# Fitting a nanobody to a helix-turn-helix regulator

The surface this nanobody covers is mostly helical, with exposed leucines, isoleucine and aromatic rings among charged side chains, plus a loop bearing a phenylalanine. It belongs to a helix-turn-helix transcriptional regulator from Levilactobacillus.

Target sequence: MKLKSIDDYADDLRQEDPNFDAKLADAEMNLKIAMGVKNLRAELGLTQKQFAELVGKSTSTIARIETGFDKASSQTLIDIAIKTHRTLNVQFDKIDVSMN

Starting nanobody: QVQLVESGGGLVQAGGSLRLSCAASGFTGIPQVMGWYRQAPGKQRELVAAIIVYDITIYADFVEGRFTISRGNAKNTVYLQMNSLSVEDTAVYYCATGTIRSGRIRFDYWGQGTQVTVSS

Modelled complex:
């Protein structure tokens, strides 16, 4: 008997929950933002506390963003960009749509 | 470096309960996906349960409501409450963590496993 993979079970859930893919996409975006913030902080050689002070946020705010579990507001990302002398770039790319 | 440490395995009589725990450390953030797999001798490793991101849970069909997966308050810990155990549940249970990429779930890190033995 063939064992179901986790993706097989996920497909079952996808059929039952119309918001399933939105939840996954939200999680992917939060992780990308977390990694972006963490990479910027590492490039600057700063602790979370030092980085928070630089960008005008609490240390707990930076820590929560870097977990990938909490959303960073658009205003927070803008503040980070300004205080670190960076641009904030947003891009919408086509996804590869399979006909199978 | 990433480490996964399982605990809570052991010997239990059929009909009994066990609670497995897994603590993840060394991650840059909180793992998006945490789950449990099991492998009995001579069988393929199979999914038992997973918890995805916030509170989405997946249970393999054989679980039939007997097990419950949950995250701890620290969110880098996962538990598996196993009730109504039977001899068929005897296996090494492995904790796993992973990520979501393009709508698919990937398990990248695995623990050493903890033995669960159910006697009749």
């Amino acid at each position: 008997m063939k064992l179901k993979s986790i993706d097989d079970y996920a497909d079952d859930l996808r059929q039952e929950d119309p918001n399933f893919d939105a939840k996954l996409a939200d999680a992917e975006m939060n992780l990308k933002i977390a990694m972006g913030v963490k990479n910027l902080r590492a490039e600057l050689g700063l602790t979370q506390k030092q980085f928070a002070e630089l960008v005008g946020k609490s240390t707990s705010t930076i820590a929560r963003i870097e977990t990938g579990f909490d959303k960073a507001s658009s205003q927070t990302l803008i503040d980070i960009a300004i205080k670190t002398h960076r641009t904030l770039n947003v891009q919408f790319d086509k996804i590869d749509v399979s006909m199978n | 470096q990433v480490q996964l440490v399982e605990s809570g395995g052991g010997l239990v009589q059929a009909g009994g309960s066990l609670r497995l725990s897994c603590a993840a450390s060394g991650f840059t953030g909180i793992p998006q996906v945490m789950g449990w797999y099991r492998q009995a001798p001579g069988k393929q490793r199979e999914l038992v349960a997973a918890i995805i991101v916030y509170d989405i849970t997946i249970y393999a069909d054989f679980v039939e409501g007997r097990f419950t997966i949950s995250r701890g308050n620290a969110k880098n810990t996962v538990y598996l409450q196993m009730n109504s155990l039977s001899v068929e549940d005897t296996a090494v249970y492995y904790c796993a963590t992973g990520t979501i990429r393009s709508g698919r779930i990937r398990f990248d890190y695995w623990g050493q496993g903890t033995q669960v033995t159910v006697s009749s």

The binder's CDR1 loop lies against target Thr67 and Phe69, CDR2 stretches from there to target Tyr9, and CDR3 meets target Ile6, Arg14 and Leu24. Numbering runs sequentially along each chain, without an antibody scheme. All structures, and all verdicts on binding, are computed rather than measured. Each variant is built on the running best and compared with it.

## The three loops on the target's surface

Would the binder bind better or worse after p.Arg101Ser and p.Gly103Thr? Neither: predicted binding is similar, so the starting design stays. Binder position 101 only grazes target Glu28 either way. Position 103 keeps its hydrogen bond to target Arg14, which uses the binder's backbone and is available to threonine and glycine alike.

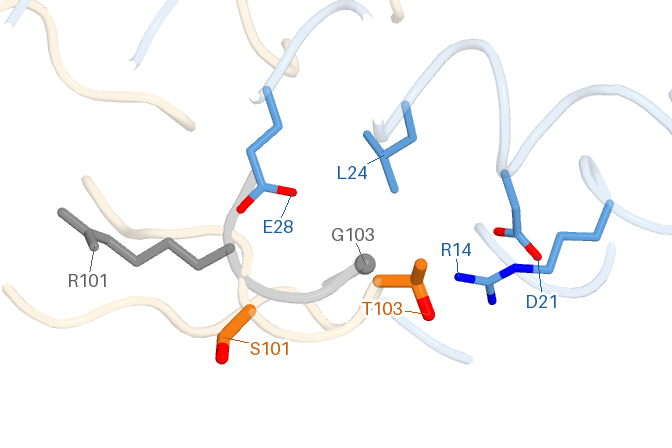
Replacements p.Gly103Thr and p.Arg101Ser, with old side chains gray, new ones orange, and target Arg14, Asp21, Leu24 and Glu28 blue. The close-ups each come from a single predicted structure, whose polar contacts are dashed; the text goes by what most predictions agree on, which may be fewer bonds.

Quick check on p.Ile52Arg, p.Tyr54Gly and p.Arg104Ser: gain, loss, or wash? A large predicted loss. Beforehand, binder Tyr54 hydrogen-bonds to target Asp26 and Asn30 and rests on target Phe69, while binder Arg104 forms a salt bridge with target Asp7. Removing both side chains and putting a charge near target Leu24 could all hurt, but the variant cannot be placed reliably enough to tell.

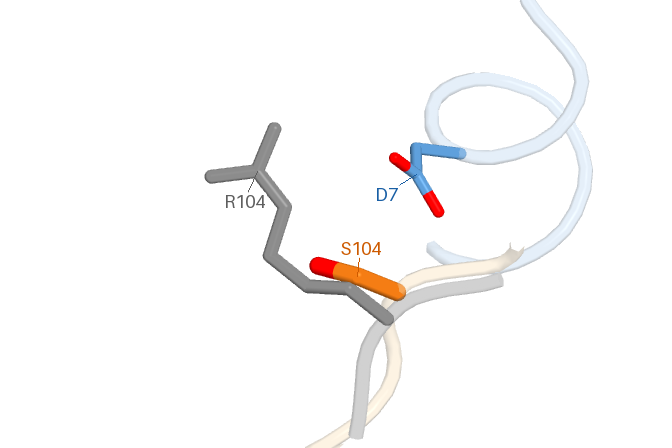
Replacement p.Arg104Ser near target Asp7, with the variant laid onto the earlier design's pose.

Does the binder attach better after p.Gly29Phe, p.Arg101Pro and p.Gly103Arg? Yes, it is predicted to, and all three enter the running best. Where binder Gly29 hardly reached the target, Phe29 lies against target Leu31, Ala34, Met35, Lys38, Glu66 and Thr67, a partly greasy patch suited to a ring. Binder Arg103 adds packing on target Leu24, while Pro101 stays marginal. The ring looks like the main contributor, but this variant does not isolate it.

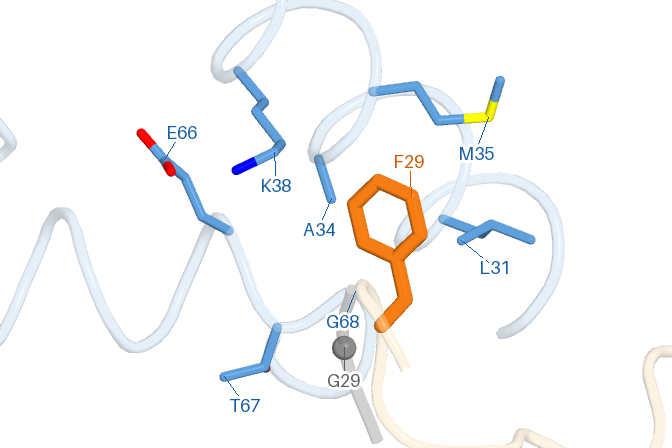
Replacement p.Gly29Phe among target Leu31, Ala34, Met35, Lys38, Glu66 and Thr67.

## CDR2 and its neighbours

Would you expect p.Tyr54His to loosen the binder's hold? No, it tightens the predicted hold and is carried forward. Histidine keeps a ring against target Phe69 but gives up the hydrogen bond tyrosine had by now made with target Asp70. Binder Ile52 also gains contact with target Phe20, so perhaps the smaller ring lets CDR2 settle more comfortably.

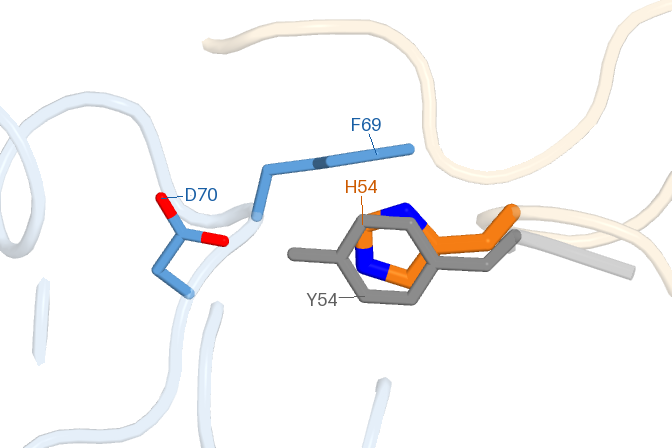
Replacement p.Tyr54His beside target Phe69 and Asp70.

What do p.Ile52Asp, p.Pro101Leu and p.Arg103Asn do to affinity? They lower it sharply in the prediction, leaving no trustworthy bound arrangement. In the running best, binder Ile52 sits on target Phe20 and Leu24, probably a costly place to bury a carboxylate. Binder Arg103 spans target Asp21, Leu24, Ala25 and Ile95, a reach asparagine is unlikely to match.

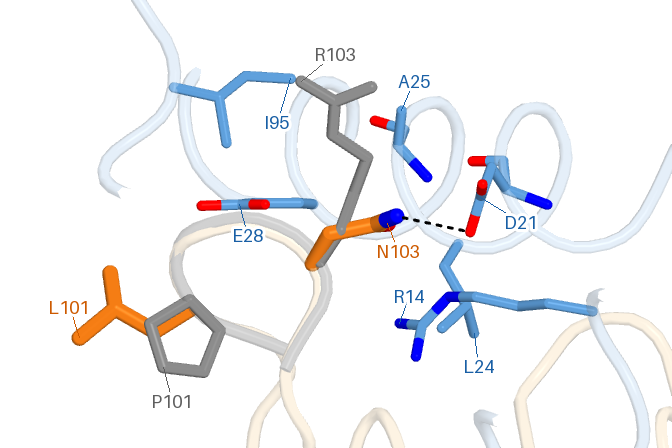
Replacements p.Arg103Asn and p.Pro101Leu with target Arg14, Asp21, Leu24, Glu28 and Ile95.

Is p.Ile52Gln an upgrade? No, a predicted downgrade. Glutamine still touches target Leu24 but loses target Phe20, and binder His54 trades target Phe69 for target Lys23 and Asp26. As a lone replacement, it suggests that this hydrophobic spot prefers a hydrocarbon side chain even to an uncharged polar one.

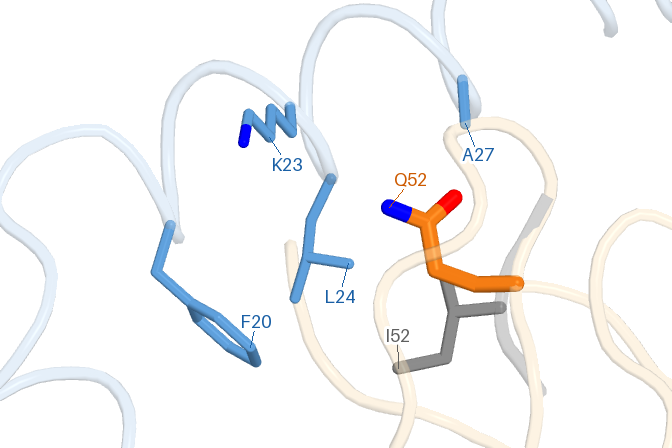
Replacement p.Ile52Gln facing target Phe20, Lys23, Leu24 and Ala27.

Would binding be better or worse after p.His54Gly? Worse, by the prediction. With no side chain, position 54 nearly loses touch with target Phe69, and binder Ile52 comes off target Phe20. Histidine's advantage over tyrosine therefore seems to involve more than being smaller: a ring against the target's ring probably still matters.

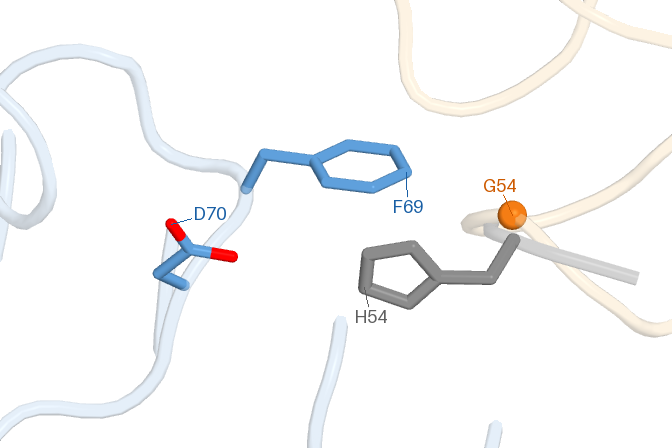
Replacement p.His54Gly next to target Phe69 and Asp70.

Is p.Ile58Val a gain, a loss, or a wash? A computed wash, and isoleucine stays. Valine, one carbon shorter, keeps contact with target Ile6 and Tyr9 but no longer reaches target Ala10 and Leu13. Those latter contacts apparently add little.

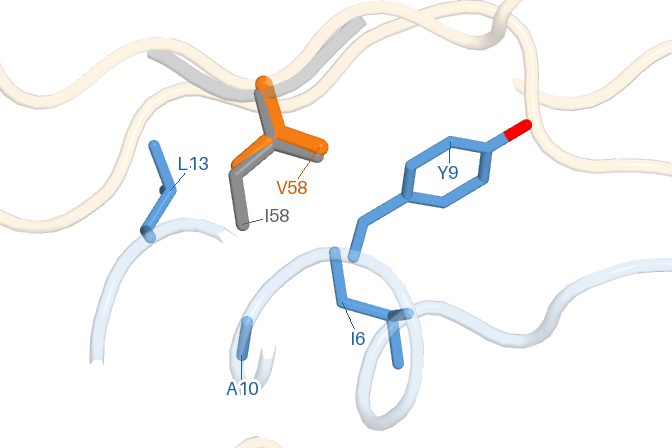
Replacement p.Ile58Val with target Ile6, Tyr9, Ala10 and Leu13.

## CDR1 and CDR3 along the target's helices

Does the binder attach better with p.Phe29Ile and p.Ile30Gln? No, it is expected to attach less well. Binder Ile29 retains target Leu31, Ala34 and Met35 but loses target Lys38, Glu66 and Thr67. Binder Gln30 preserves the contacts with target Thr67 and Phe69, which points toward the missing ring, although the added polarity could contribute.

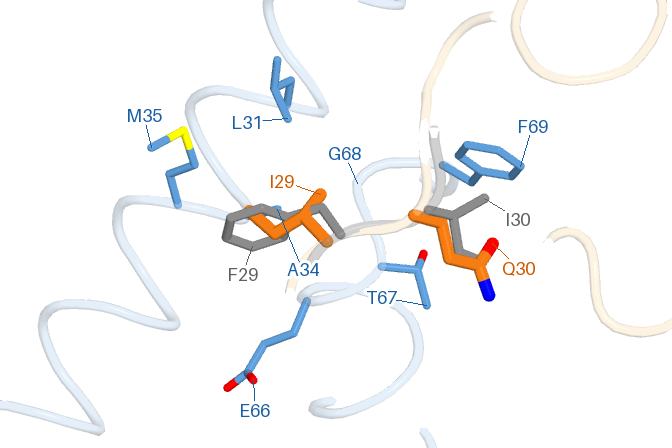
Replacements p.Phe29Ile and p.Ile30Gln near target Leu31, Ala34, Met35, Thr67 and Phe69.

Would you expect p.Ile100Phe and p.Arg103Val to loosen the hold? Yes, the modelled hold loosens. Binder Phe100 meets target Ala27 instead of Leu24. Binder Val103 loses arginine's broad packing and the backbone hydrogen bond to target Arg14, and binder Ser102 loses its bond to target Glu28. Either replacement might be unseating this stretch of CDR3.

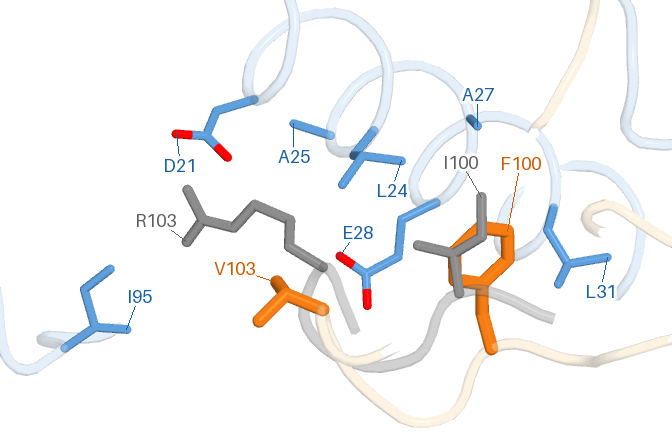
Replacements p.Arg103Val and p.Ile100Phe with target Asp21, Leu24, Ala27, Glu28 and Ile95.

What happens to affinity with p.Ile30Glu, p.Ile52Pro and p.Ile105Val? Predicted affinity falls steeply. Binder Glu30 keeps target Phe69 but loses both packing and a backbone hydrogen bond with target Thr67. Binder Pro52 loses target Phe20, while Val105 still meets target Ile6. A charge against an aromatic ring and a proline constraining CDR2 are both plausible causes, and a new salt bridge from binder Asp55 to target Lys23 does not make up the difference.

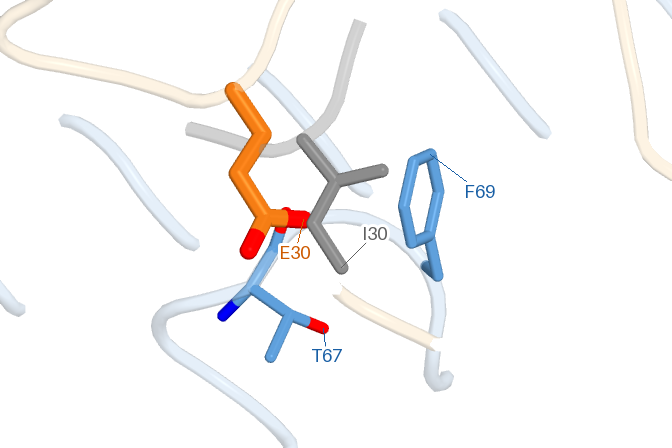
Replacement p.Ile30Glu beside target Thr67 and Phe69.

Is p.Phe29Tyr an upgrade? More of a sidegrade in predicted binding, so phenylalanine remains. Tyrosine covers the same target patch except for Glu66. The flat aromatic ring they share seems to do the work, with the hydroxyl bringing no evident benefit.

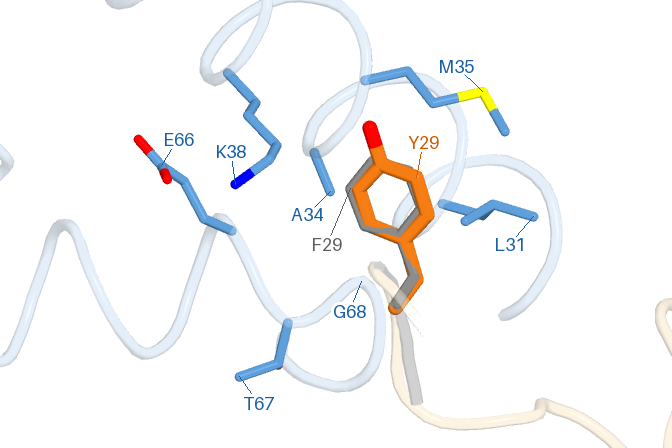
Replacement p.Phe29Tyr among target Leu31, Ala34, Met35, Lys38, Glu66 and Thr67.

Would the binder do better or worse with p.Phe29Val and p.Val53Ile? Worse, according to the calculation. Binder Val29 reaches only target Leu31 and Met35, and neighbouring Ile30 lets go of target Thr67. Binder Ile53 adds target Ala27, a contact valine also makes in several variants. Reduced coverage by CDR1 is the likelier explanation.

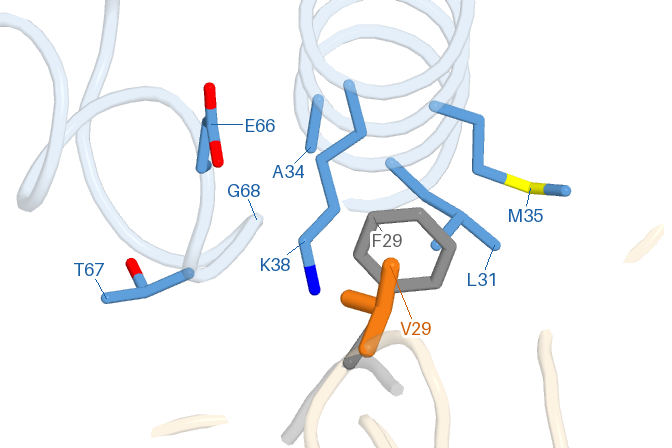
Replacement p.Phe29Val with target Leu31, Ala34, Met35, Lys38 and Thr67.

Quick check on p.Phe29Leu and p.Ile100Lys: gain, loss, or wash? A predicted loss. Leucine also reaches only target Leu31 and Met35, suggesting that hydrophobicity alone cannot replace the ring. But binder Lys100 leaves target Leu24 without finding a stable partner, and binder Gln32 loses its hydrogen bond to target Ala27, so the blame may be shared.

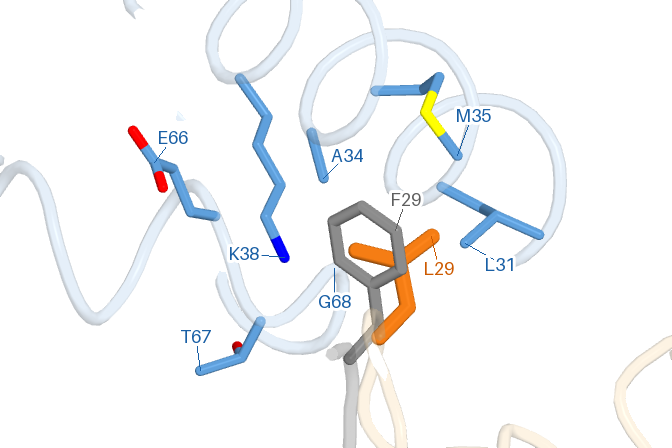
Replacement p.Phe29Leu facing target Leu31, Ala34, Met35, Lys38 and Thr67.

## The base of CDR3

Does p.Thr99Met help the binder attach? No, it is predicted to attach about as before, and threonine stays. Both side chains merely brush target Leu31, so the extra length finds no new packing. Binder Arg103 loses its contacts with target Arg14 and Asp21, and binder Ile52 loses target Phe20. The contacts do not explain why this costs so little.

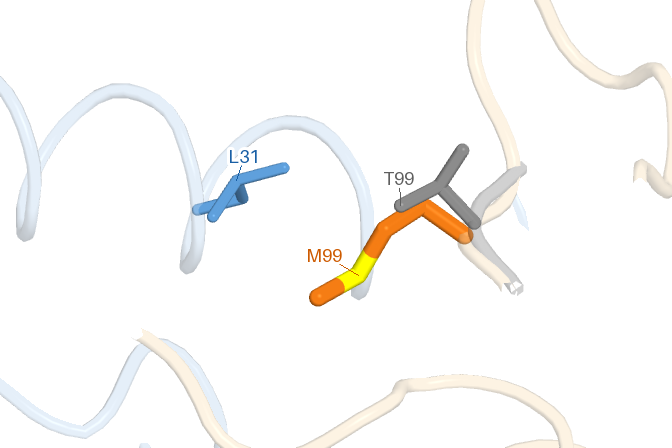
Replacement p.Thr99Met near target Leu31.

Would you expect p.Ile100Thr and p.Arg106Val to loosen the hold? No, the computed hold tightens, and both are kept. Binder Thr100 still rests on target Leu24 and adds a hydrogen bond to its backbone. Binder Gln32 gains one to the backbone of target Gly68, though some contacts with target Thr67 and Phe20 go. Threonine's combination of methyl and hydroxyl is an appealing explanation. Binder position 106 has no lasting target contact before or after, but could act indirectly.

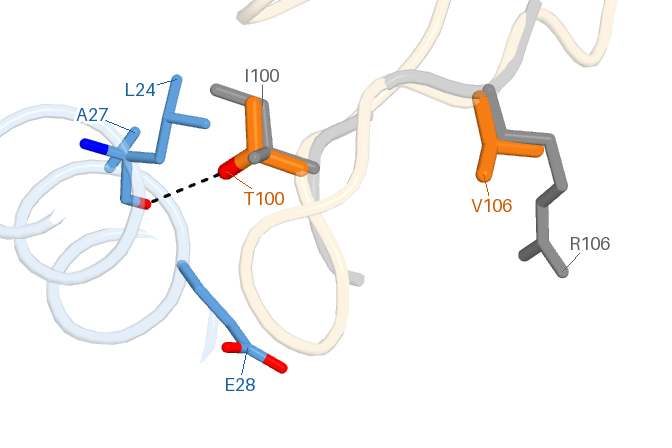
Replacements p.Ile100Thr and p.Arg106Val with target Leu24, Ala27 and Glu28.

## The whole interface

The best design overall carries p.Gly29Phe, p.Tyr54His, p.Ile100Thr, p.Arg101Pro, p.Gly103Arg and p.Arg106Val. It is predicted to bind far better than the start, with moderate confidence in the modelled interface.

Final nanobody: QVQLVESGGGLVQAGGSLRLSCAASGFTFIPQVMGWYRQAPGKQRELVAAIIVHDITIYADFVEGRFTISRGNAKNTVYLQMNSLSVEDTAVYYCATGTTPSRRIVFDYWGQGTQVTVSS

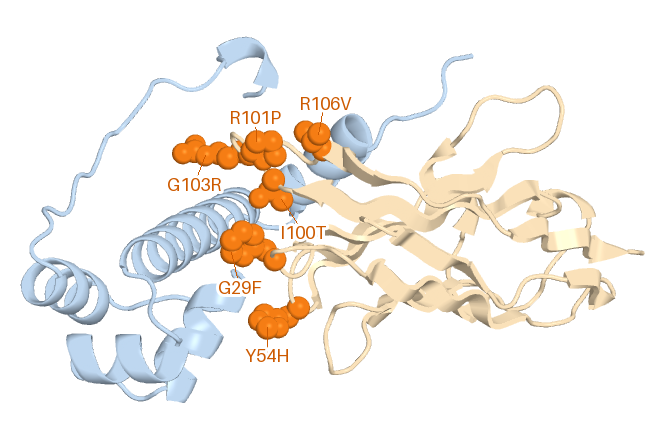
The final complex, with the target pale blue, the binder pale orange and side chains that differ from the start as orange spheres.

The predictions favor an aromatic ring at binder position 29, against target Leu31, Ala34, Met35 and Lys38. In CDR2 they favor hydrophobic isoleucine at 52, by target Leu24, and histidine over tyrosine or glycine at 54, by target Phe69. In CDR3, a small hydrogen-bonding threonine at 100 and a long arginine at 103 look useful, though neither was tested alone. Around these, binder Ile30 covers target Thr67 and Phe69, and binder Leu47, Ile58, Ile105 and Phe107 gather on target Ile6.

Tyrosine at binder position 29, valine at 58 and methionine at 99 are tolerated. The predictions argue against polar or charged residues at 52 and glycine at 54. On the less direct evidence of combined replacements, they also discourage aliphatic side chains at 29, polar ones at 30, proline at 52, phenylalanine or lysine at 100, and shortening the arginine at 103.